User: The target is an Lrp/AsnC family transcriptional regulator from the Terrabacteria group, possibly a single domain of it.

Target sequence: MKAYMFINAMRGQSLALTKAIRVVGGVTGADAITGDYDIVAMVEARDLADLRTTMAGVQAIDGILKTTTCMVLSD

Starting antibody Fv, with heavy (H:) and light (L:) chains each numbered sequentially: VH: QVQLVQSGAEVKKPGASVKVSCKASGYTFTELYIHWVRQAPGQGLEYMGWISPGEGKTNYAQKFQGRVTMTRDTSISTVYMEVRRLRSDDTAVYYCATPLVINGVWGQGTLVTVSS VL: DIVMTQSPSSLSASVGDRVTITCRASQNIDLFLHWYQHEPGKAPKLLIYAARRLAGGVTSRFSGSGSGTDFTLTISTLQPEDFATYYCLQSQSSIKTFGGGTKVDIK

Computed backbone of the complex, before any changes:
């Protein structure tokens, strides 16, 4: 299963946090972005339990304020 | 590579203050929190609090509120942790660390001995 | 602050033994529980994050389980390099809290 995590981060920390997020197991990519969110992360997981573990890993990084996880819908 | 280098060991009398420095290198200093943890002889790890070097924002564990102050100097990529009104039970090795989860890097530790 | 109760405080074991260490949180911390190995004279080393996920470069002899308030670290086959003190850490709150530690000694 595939998901996107949209992340708000503490001011001025998006690039360092993006690097830390990429280390979390299950994260296949992460980028600092413009707009209402600071970082977008791409996540692949075997099942919902695995996804929740990846989300907890990202959320455990200091400087992450809020995350919104969006599951990719199939056609 | 991320590295944290702390100031040397100190011996203090009860009632004094101690200020331990932690110099960061290998990353953009303002982008990561710095945490402080101590370990008294024969005891476990005790979390003290954190500082955000970019904003200078701090948060202290309840036990240390009112006695601990964390500051930074961004021009030399250094954080400081000060403990005031030292007691003998403040004898410990004090560590600074980057974020404790995911790629945490710890300083070498600073022994602070409080004795009369 | 969230209280972490870790047990046992110490144990003696032989190489090859299976070792189980537990932590209980004073409130629901979801999956925000992490395990560290600490050897005297070294920095603490992250073993398990998010209760269950093995940290990079850590041997698969270590595993973690649990969620909410009850968590377990397991060493499947104890090796000589595993004699150390182990700590859980909660990160649910802004203020982190370590468990009291479990010293694993050679029998």
């Amino acid at each position: 299963m595939k998901a996107y995590m949209f992340i708000n981060a503490m001011r001025g920390q998006s690039l360092a946090l993006t690097k830390a997020i990429r280390v979390v197991g299950g994260v296949t990519g992460a980028d600092a972005i413009t707009g209402d969110y600071d970082i977008v992360a791409m996540v692949e997981a075997r099942d919902l339990a695995d996804l929740r573990t990846t989300m907890a890993g990202v959320q455990a990084i200091d400087g992450i304020l809020k995350t919104t996880t969006c599951m990719v819908l199939s056609d | 590579q991320v590295q944290l280098v702390q100031s040397g060991a100190e011996v203090k009398k009860p009632g004094a203050s101690v200020k331990v420095s932690c110099k960061a290198s290998g990353y953009t200093f303002t982008e990561l929190y710095i945490h402080w943890v101590r370990q008294a002889p024969g005891q476990g790890l005790e979390y003290m609090g954190w500082i955000s070097p970019g904003e200078g924002k701090t948060n202290y564990a309840q036990k240390f509120q009112g006695r601990v102050t964390m500051t930074r100097d961004t021009s030399i990529s250094t954080v400081y942790m000060e403990v005031r009104r030292l007691r003998s039970d403040d004898t410990a090795v004090y560590y600074c660390a980057t974020p404790l989860v995911i790629n945490g890097v710890w300083g070498q530790g600073t022994l602070v001995t409080v004795s009369s | 602050d969230i209280v972490m109760t870790q047990s046992p405080s110490s144990l003696s074991a032989s190489v090859g033994d299976r070792v189980t260490i537990t932590c209980r949180a004073s409130q629901n911390i979801d999956l925000f529980l992490h395990w560290y190995q600490h050897e005297p004279g070294k920095a603490p080393k992250l073993l398990i994050y998010a209760a269950r996920r093995l940290a990079g470069g850590v041997t698969s002899r270590f595993s973690g389980s649990g969620s909410g308030t009850d968590f377990t670290l397991t060493i499947s086959t104890l090796q000589p390099e595993d004699f150390a003190t182990y700590y859980c850490l909660q990160s649910q709150s802004s203020i982190k809290t370590f468990g009291g530690g479990t010293k694993v000694d050679i029998k």

Reply: All structures and binding outcomes here come from computational prediction, with none measured in an assay.

User: What does H: glutamate 31 to leucine do?

Reply: It is predicted to be tolerated, with no clear gain, so the starting design remains the incumbent. Like glutamate, the leucine in CDR-H1 rests against target Ala16, and it adds packing and a backbone hydrogen bond with target Gln13. Meanwhile, H:Ile102 gains target Gly57 but loses Val23 and Ile61, and H:Pro99 leaves target Asp62. These changes may cancel out.

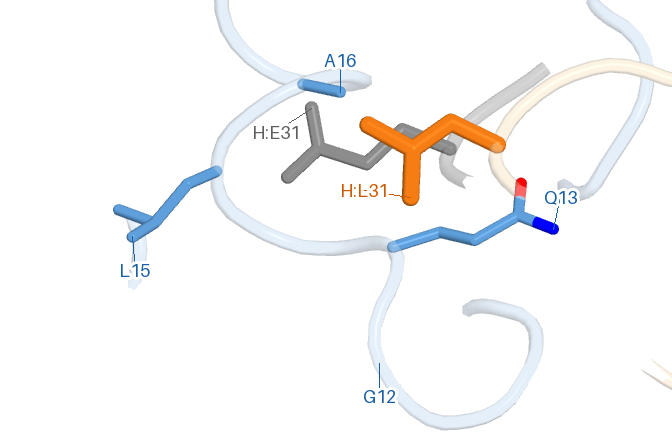
H: glutamate 31 to leucine near target Gln13 and Ala16, with the old side chain gray, the new one orange and target residues blue. Each close-up shows one of several predicted models, with close polar atoms joined by dashes; the discussion ignores those that don't recur across predictions.

User: And L: serine 91 to isoleucine?

Reply: Predicted affinity is far lower. The CDR-L3 serine only grazes target Ala60, and the mutant has no reliable binding arrangement. A larger, branched side chain may not fit here.

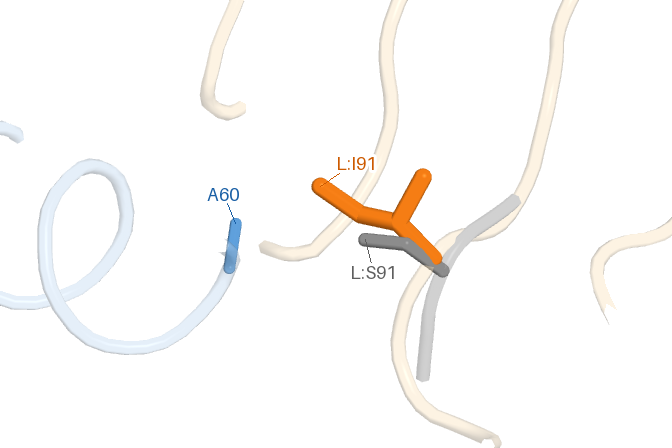
L: serine 91 to isoleucine, with target Ala60.

User: How does H: leucine 100 to asparagine fare?

Reply: The calculation strongly disfavors it. This CDR-H3 leucine scarcely meets target Asp62, yet with asparagine the antibody cannot be placed with confidence. Direct contacts do not explain that, though the hydrophobic side chain may support the loop.

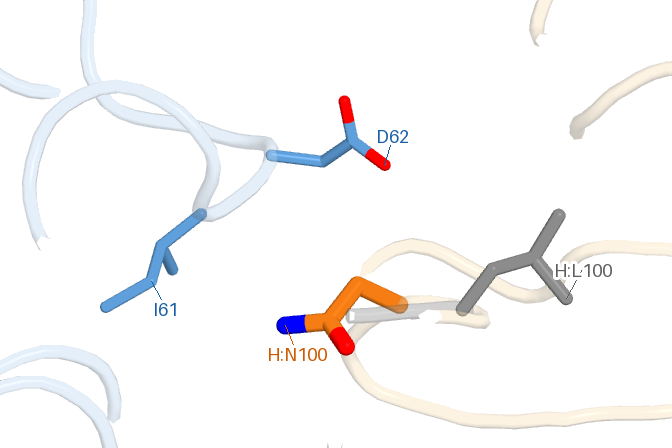
H: leucine 100 to asparagine, with target Ile61 and Asp62.

User: What about L: arginine 52 to threonine?

Reply: This substitution is predicted to be severely damaging. The CDR-L2 arginine just brushes target Thr53, and the mutant's placement is uncertain. Losing so faint a contact hardly accounts for the result.

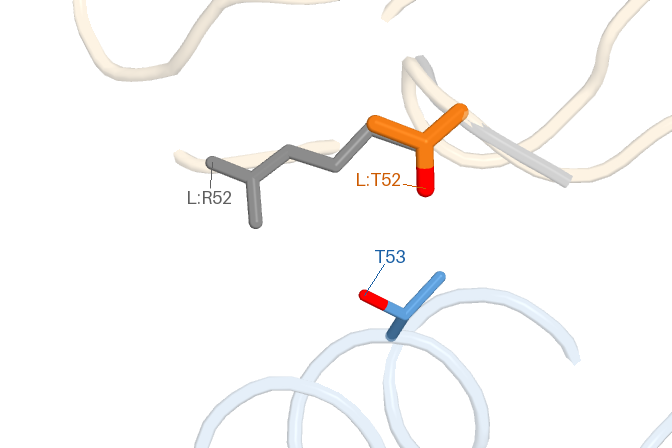
L: arginine 52 to threonine, with target Thr53.

User: What happens with H: isoleucine 102 to phenylalanine?

Reply: Predicted affinity is lower. In CDR-H3, the isoleucine sits against a hydrophobic patch of target Val23, Val24 and Ile61. Phenylalanine keeps the last two and reaches target Gly57, but gives up Val23. A flat ring probably matches this patch less well than a branched aliphatic chain.

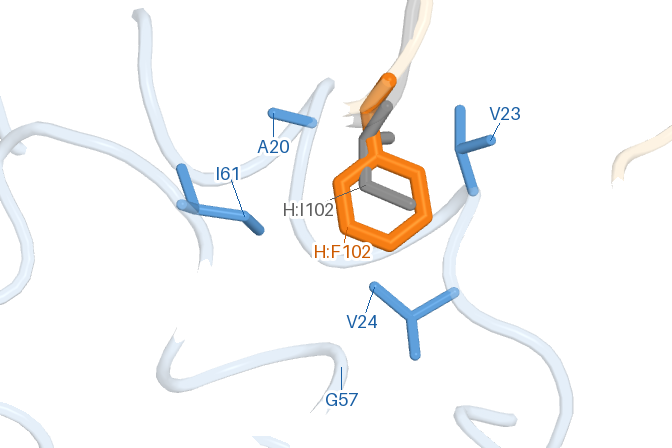
H: isoleucine 102 to phenylalanine, with target Val23, Val24, Gly57 and Ile61.

User: And L: arginine 53 to methionine?

Reply: It is heavily disfavored by the calculation. This CDR-L2 arginine forms a salt bridge with target Asp50, hydrogen bonds to Thr54 and the backbones of Gly25 and Asp50, and lies against Thr53. Methionine has neither the charge nor the hydrogen bond donors, which likely explains why no dependable complex emerges.

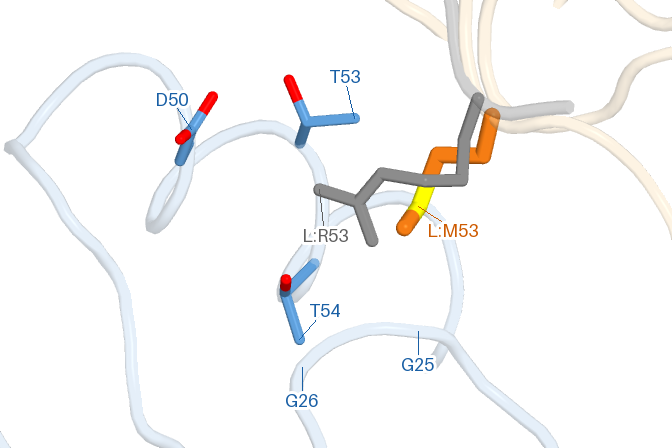
L: arginine 53 to methionine, with target Gly25, Asp50, Thr53 and Thr54.

User: How about H: asparagine 103 to leucine?

Reply: That is predicted to be damaging. The CDR-H3 asparagine leans on target Val23, whereas leucine finds no lasting contact and the antibody shifts. H:Ser52 now hydrogen bonds to target Gln13, H:Lys57 meets Met10 and H:Leu100 meets Val23. However, H:Ile102 loses target Val23 and Ile61, and H:Pro99 loses Asp62, apparently a poor exchange.

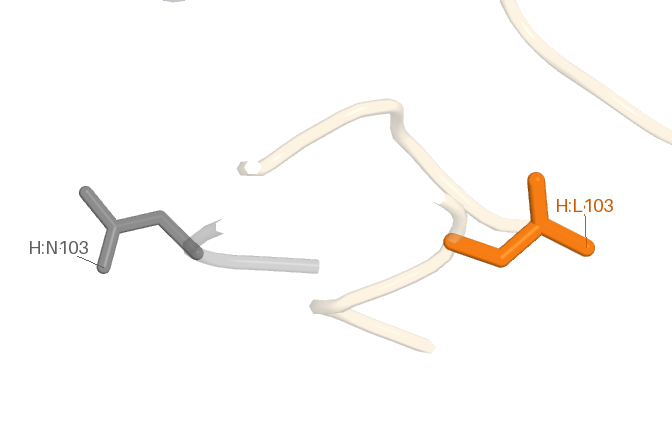
H: asparagine 103 to leucine, with the old binder laid onto the new pose and no target residue near enough to draw.

User: What comes of L: histidine 34 to methionine?

Reply: The mutant's predicted affinity is much lower. The CDR-L1 histidine makes only glancing contact with target Ala60, and methionine leaves the binding mode unresolved. The histidine may matter more for the antibody's own packing.

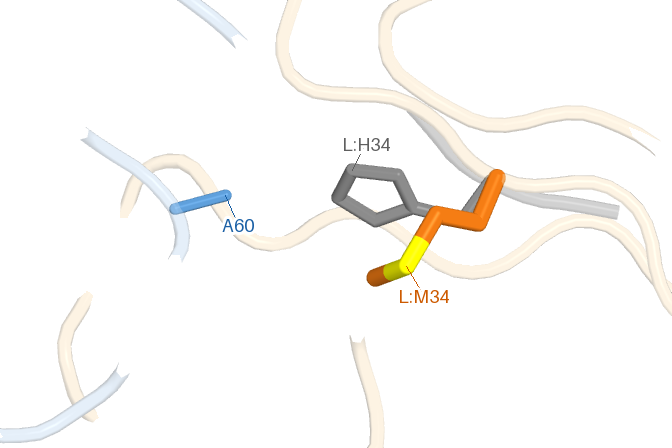
L: histidine 34 to methionine, with target Ala60.

User: And L: histidine 34 to tyrosine?

Reply: It too is strongly disfavored by the calculation, with no trustworthy placement. Since a flexible chain and a larger ring both fall short, the site beside target Ala60 may need histidine's particular size and polarity.

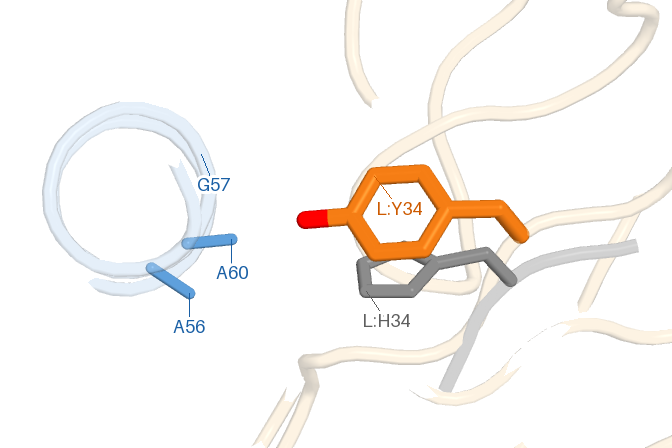
L: histidine 34 to tyrosine, with target Ala56, Gly57 and Ala60.

User: What does L: arginine 52 to histidine give?

Reply: Predicted affinity falls, though less steeply than with threonine. Again the complex is poorly defined, and arginine's marginal contact with target Thr53 offers little explanation.

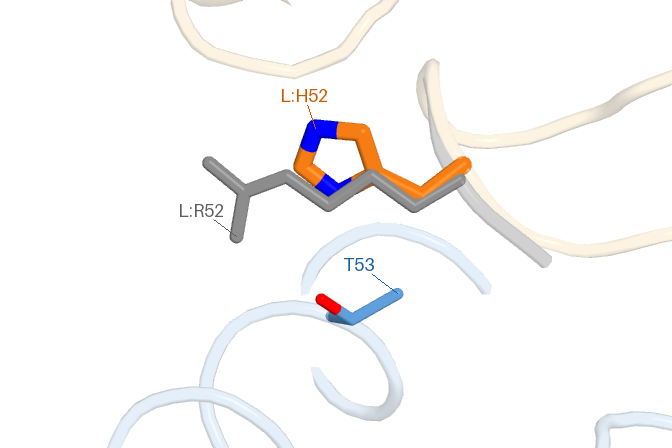
L: arginine 52 to histidine, with target Thr53.

User: How does L: alanine 50 to histidine turn out?

Reply: It is predicted to be highly damaging. The CDR-L2 alanine nestles against Ala56 on a target helix, and the mutant has no convincing docked position. Two methyl groups allow a close approach that a ring would probably obstruct.

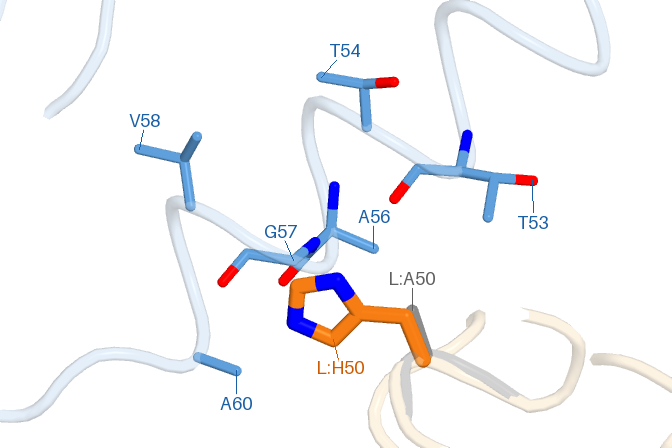
L: alanine 50 to histidine, laid onto the earlier design's pose, with target Thr53, Ala56 and Gly57.

User: What about H: proline 99 to alanine?

Reply: This is predicted to be highly advantageous, and the mutant becomes the incumbent. The CDR-H3 proline presses on target Asp62, while alanine only skims it. H:Leu32 gains target Ala16, and H:Tyr33 loses Met10. These small changes do not explain so large a gain, but removing proline's backbone constraint may let the loop settle better.

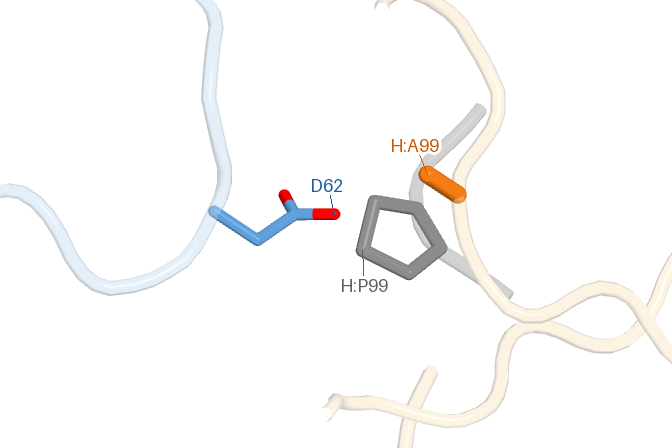
H: proline 99 to alanine, with target Asp62.

User: On that incumbent, what does H: leucine 100 to aspartate do?

Reply: Predicted affinity drops sharply. The leucine has no consistent target contact here, and aspartate merely brushes target Ala20. H:Ala99 moves against target Asp62, but H:Ile102 loses Ala20 and Ile61. Together with the asparagine result, this suggests that leucine helps position the loop in a way small polar residues cannot.

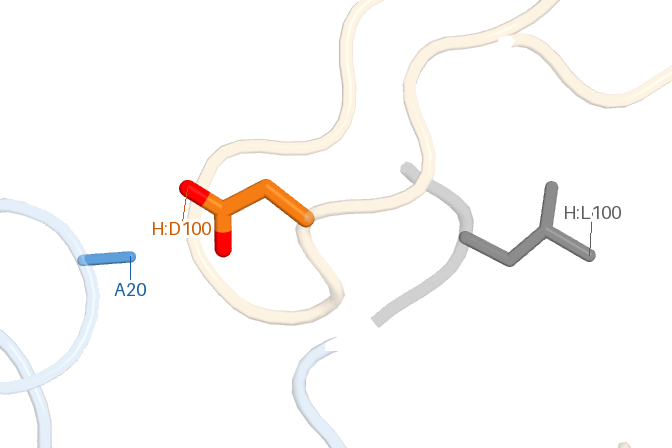
H: leucine 100 to aspartate, with the old binder laid onto the new pose and target Ala20 drawn.

User: And H: isoleucine 102 to alanine?

Reply: The calculation disfavors it by a wide margin. The incumbent's isoleucine covers target Ala20, Val23, Val24 and Ile61, while alanine hardly reaches Ile61. H:Tyr33 regains target Met10, evidently without compensating. Taken with phenylalanine, this implies that the patch needs both sufficient bulk and a suitable shape.

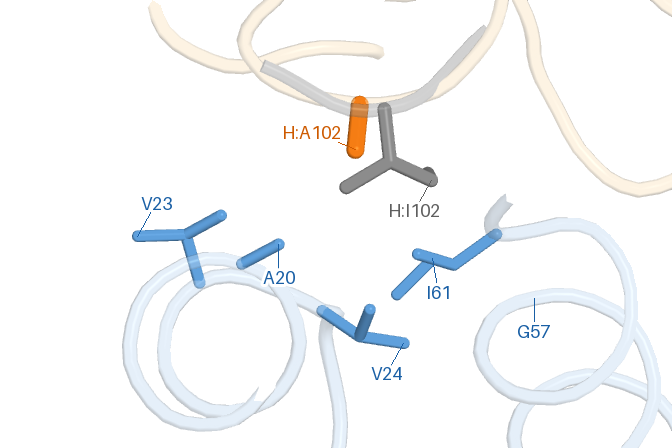
H: isoleucine 102 to alanine, with target Ala20, Val23, Val24 and Ile61.

User: How does L: arginine 52 to asparagine fare?

Reply: It is predicted to be very damaging, and the antibody's position is again in doubt. Threonine, histidine and asparagine all fall short, although arginine only grazes target Thr53. Its length or charge may help organize CDR-L2, but the contacts do not establish this.

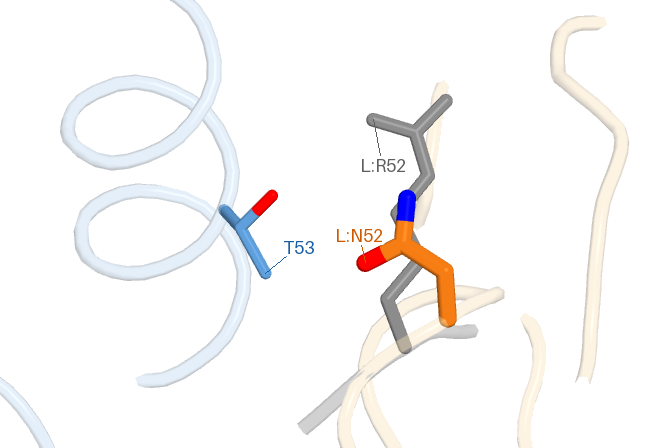
L: arginine 52 to asparagine, with target Thr53.

User: What happens with L: phenylalanine 32 to leucine?

Reply: Predicted affinity is higher, making this mutant the incumbent. The CDR-L1 leucine keeps phenylalanine's contacts with target Ala56, Gln59 and Ala60, and L:Ala50 now also meets target Thr53. The smaller side chain may let the light chain sit more snugly on the helix.

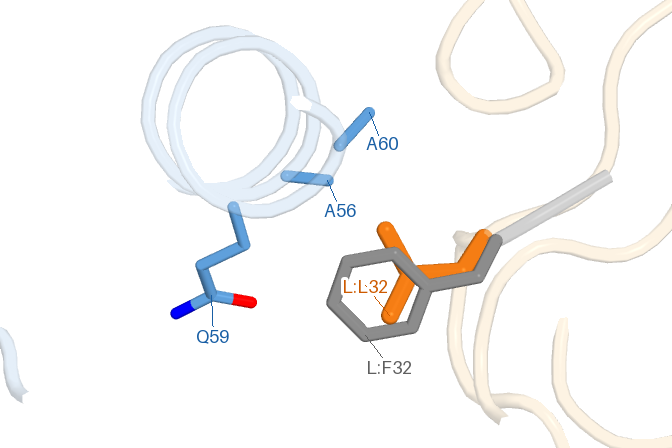
L: phenylalanine 32 to leucine, with target Ala56, Gln59 and Ala60.

User: Which design is best overall?

Reply: The best carries H: proline 99 to alanine and L: phenylalanine 32 to leucine. It has a confidently modelled interface and far higher predicted affinity than the starting design.

Final sequence: VH: QVQLVQSGAEVKKPGASVKVSCKASGYTFTELYIHWVRQAPGQGLEYMGWISPGEGKTNYAQKFQGRVTMTRDTSISTVYMEVRRLRSDDTAVYYCATALVINGVWGQGTLVTVSS VL: DIVMTQSPSSLSASVGDRVTITCRASQNIDLLLHWYQHEPGKAPKLLIYAARRLAGGVTSRFSGSGSGTDFTLTISTLQPEDFATYYCLQSQSSIKTFGGGTKVDIK

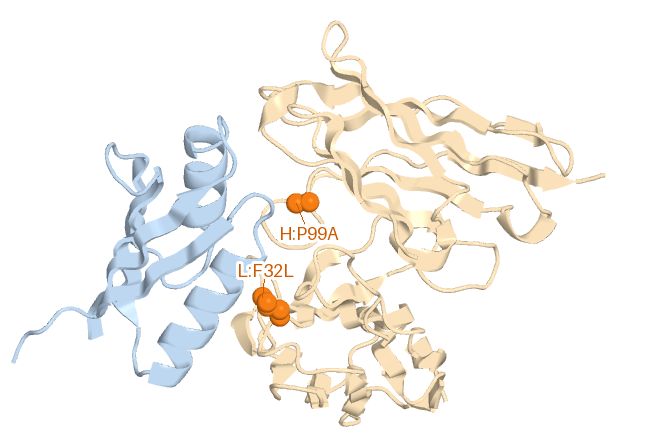
The whole final complex, with the target pale blue, the binder pale orange and the side chains that differ from the start as orange spheres.

User: What does this target want from a binder?

Reply: The predictions favor close aliphatic packing held by polar anchors. H:Ile102 suits the patch of target Ala20, Val23, Val24 and Ile61 better than a ring or a methyl group. Along the target helix, the calculation prefers leucine at L:32 and a small residue at L:50. L:Leu31 also meets target Arg52 and Ala56, and H:Val101 meets Ala60, though neither is varied.

L:Arg53 supplies the charge and hydrogen bond donors for target Asp50, Thr54 and the Gly25 backbone. Two other, untested anchors are H:His35, bonded to target Asp62, and the framework residue L:Tyr49, bonded to the Gly25 backbone. H:31 accepts glutamate or leucine beside target Ala16, and alanine is favored over proline at H:99.

The predictions argue against added bulk at L:50 or L:91, small polar residues at H:100, leucine at H:103 and removal of the charge at L:53. They also favor keeping L:His34 and L:Arg52, which show that a residue with little target contact is not necessarily free to change.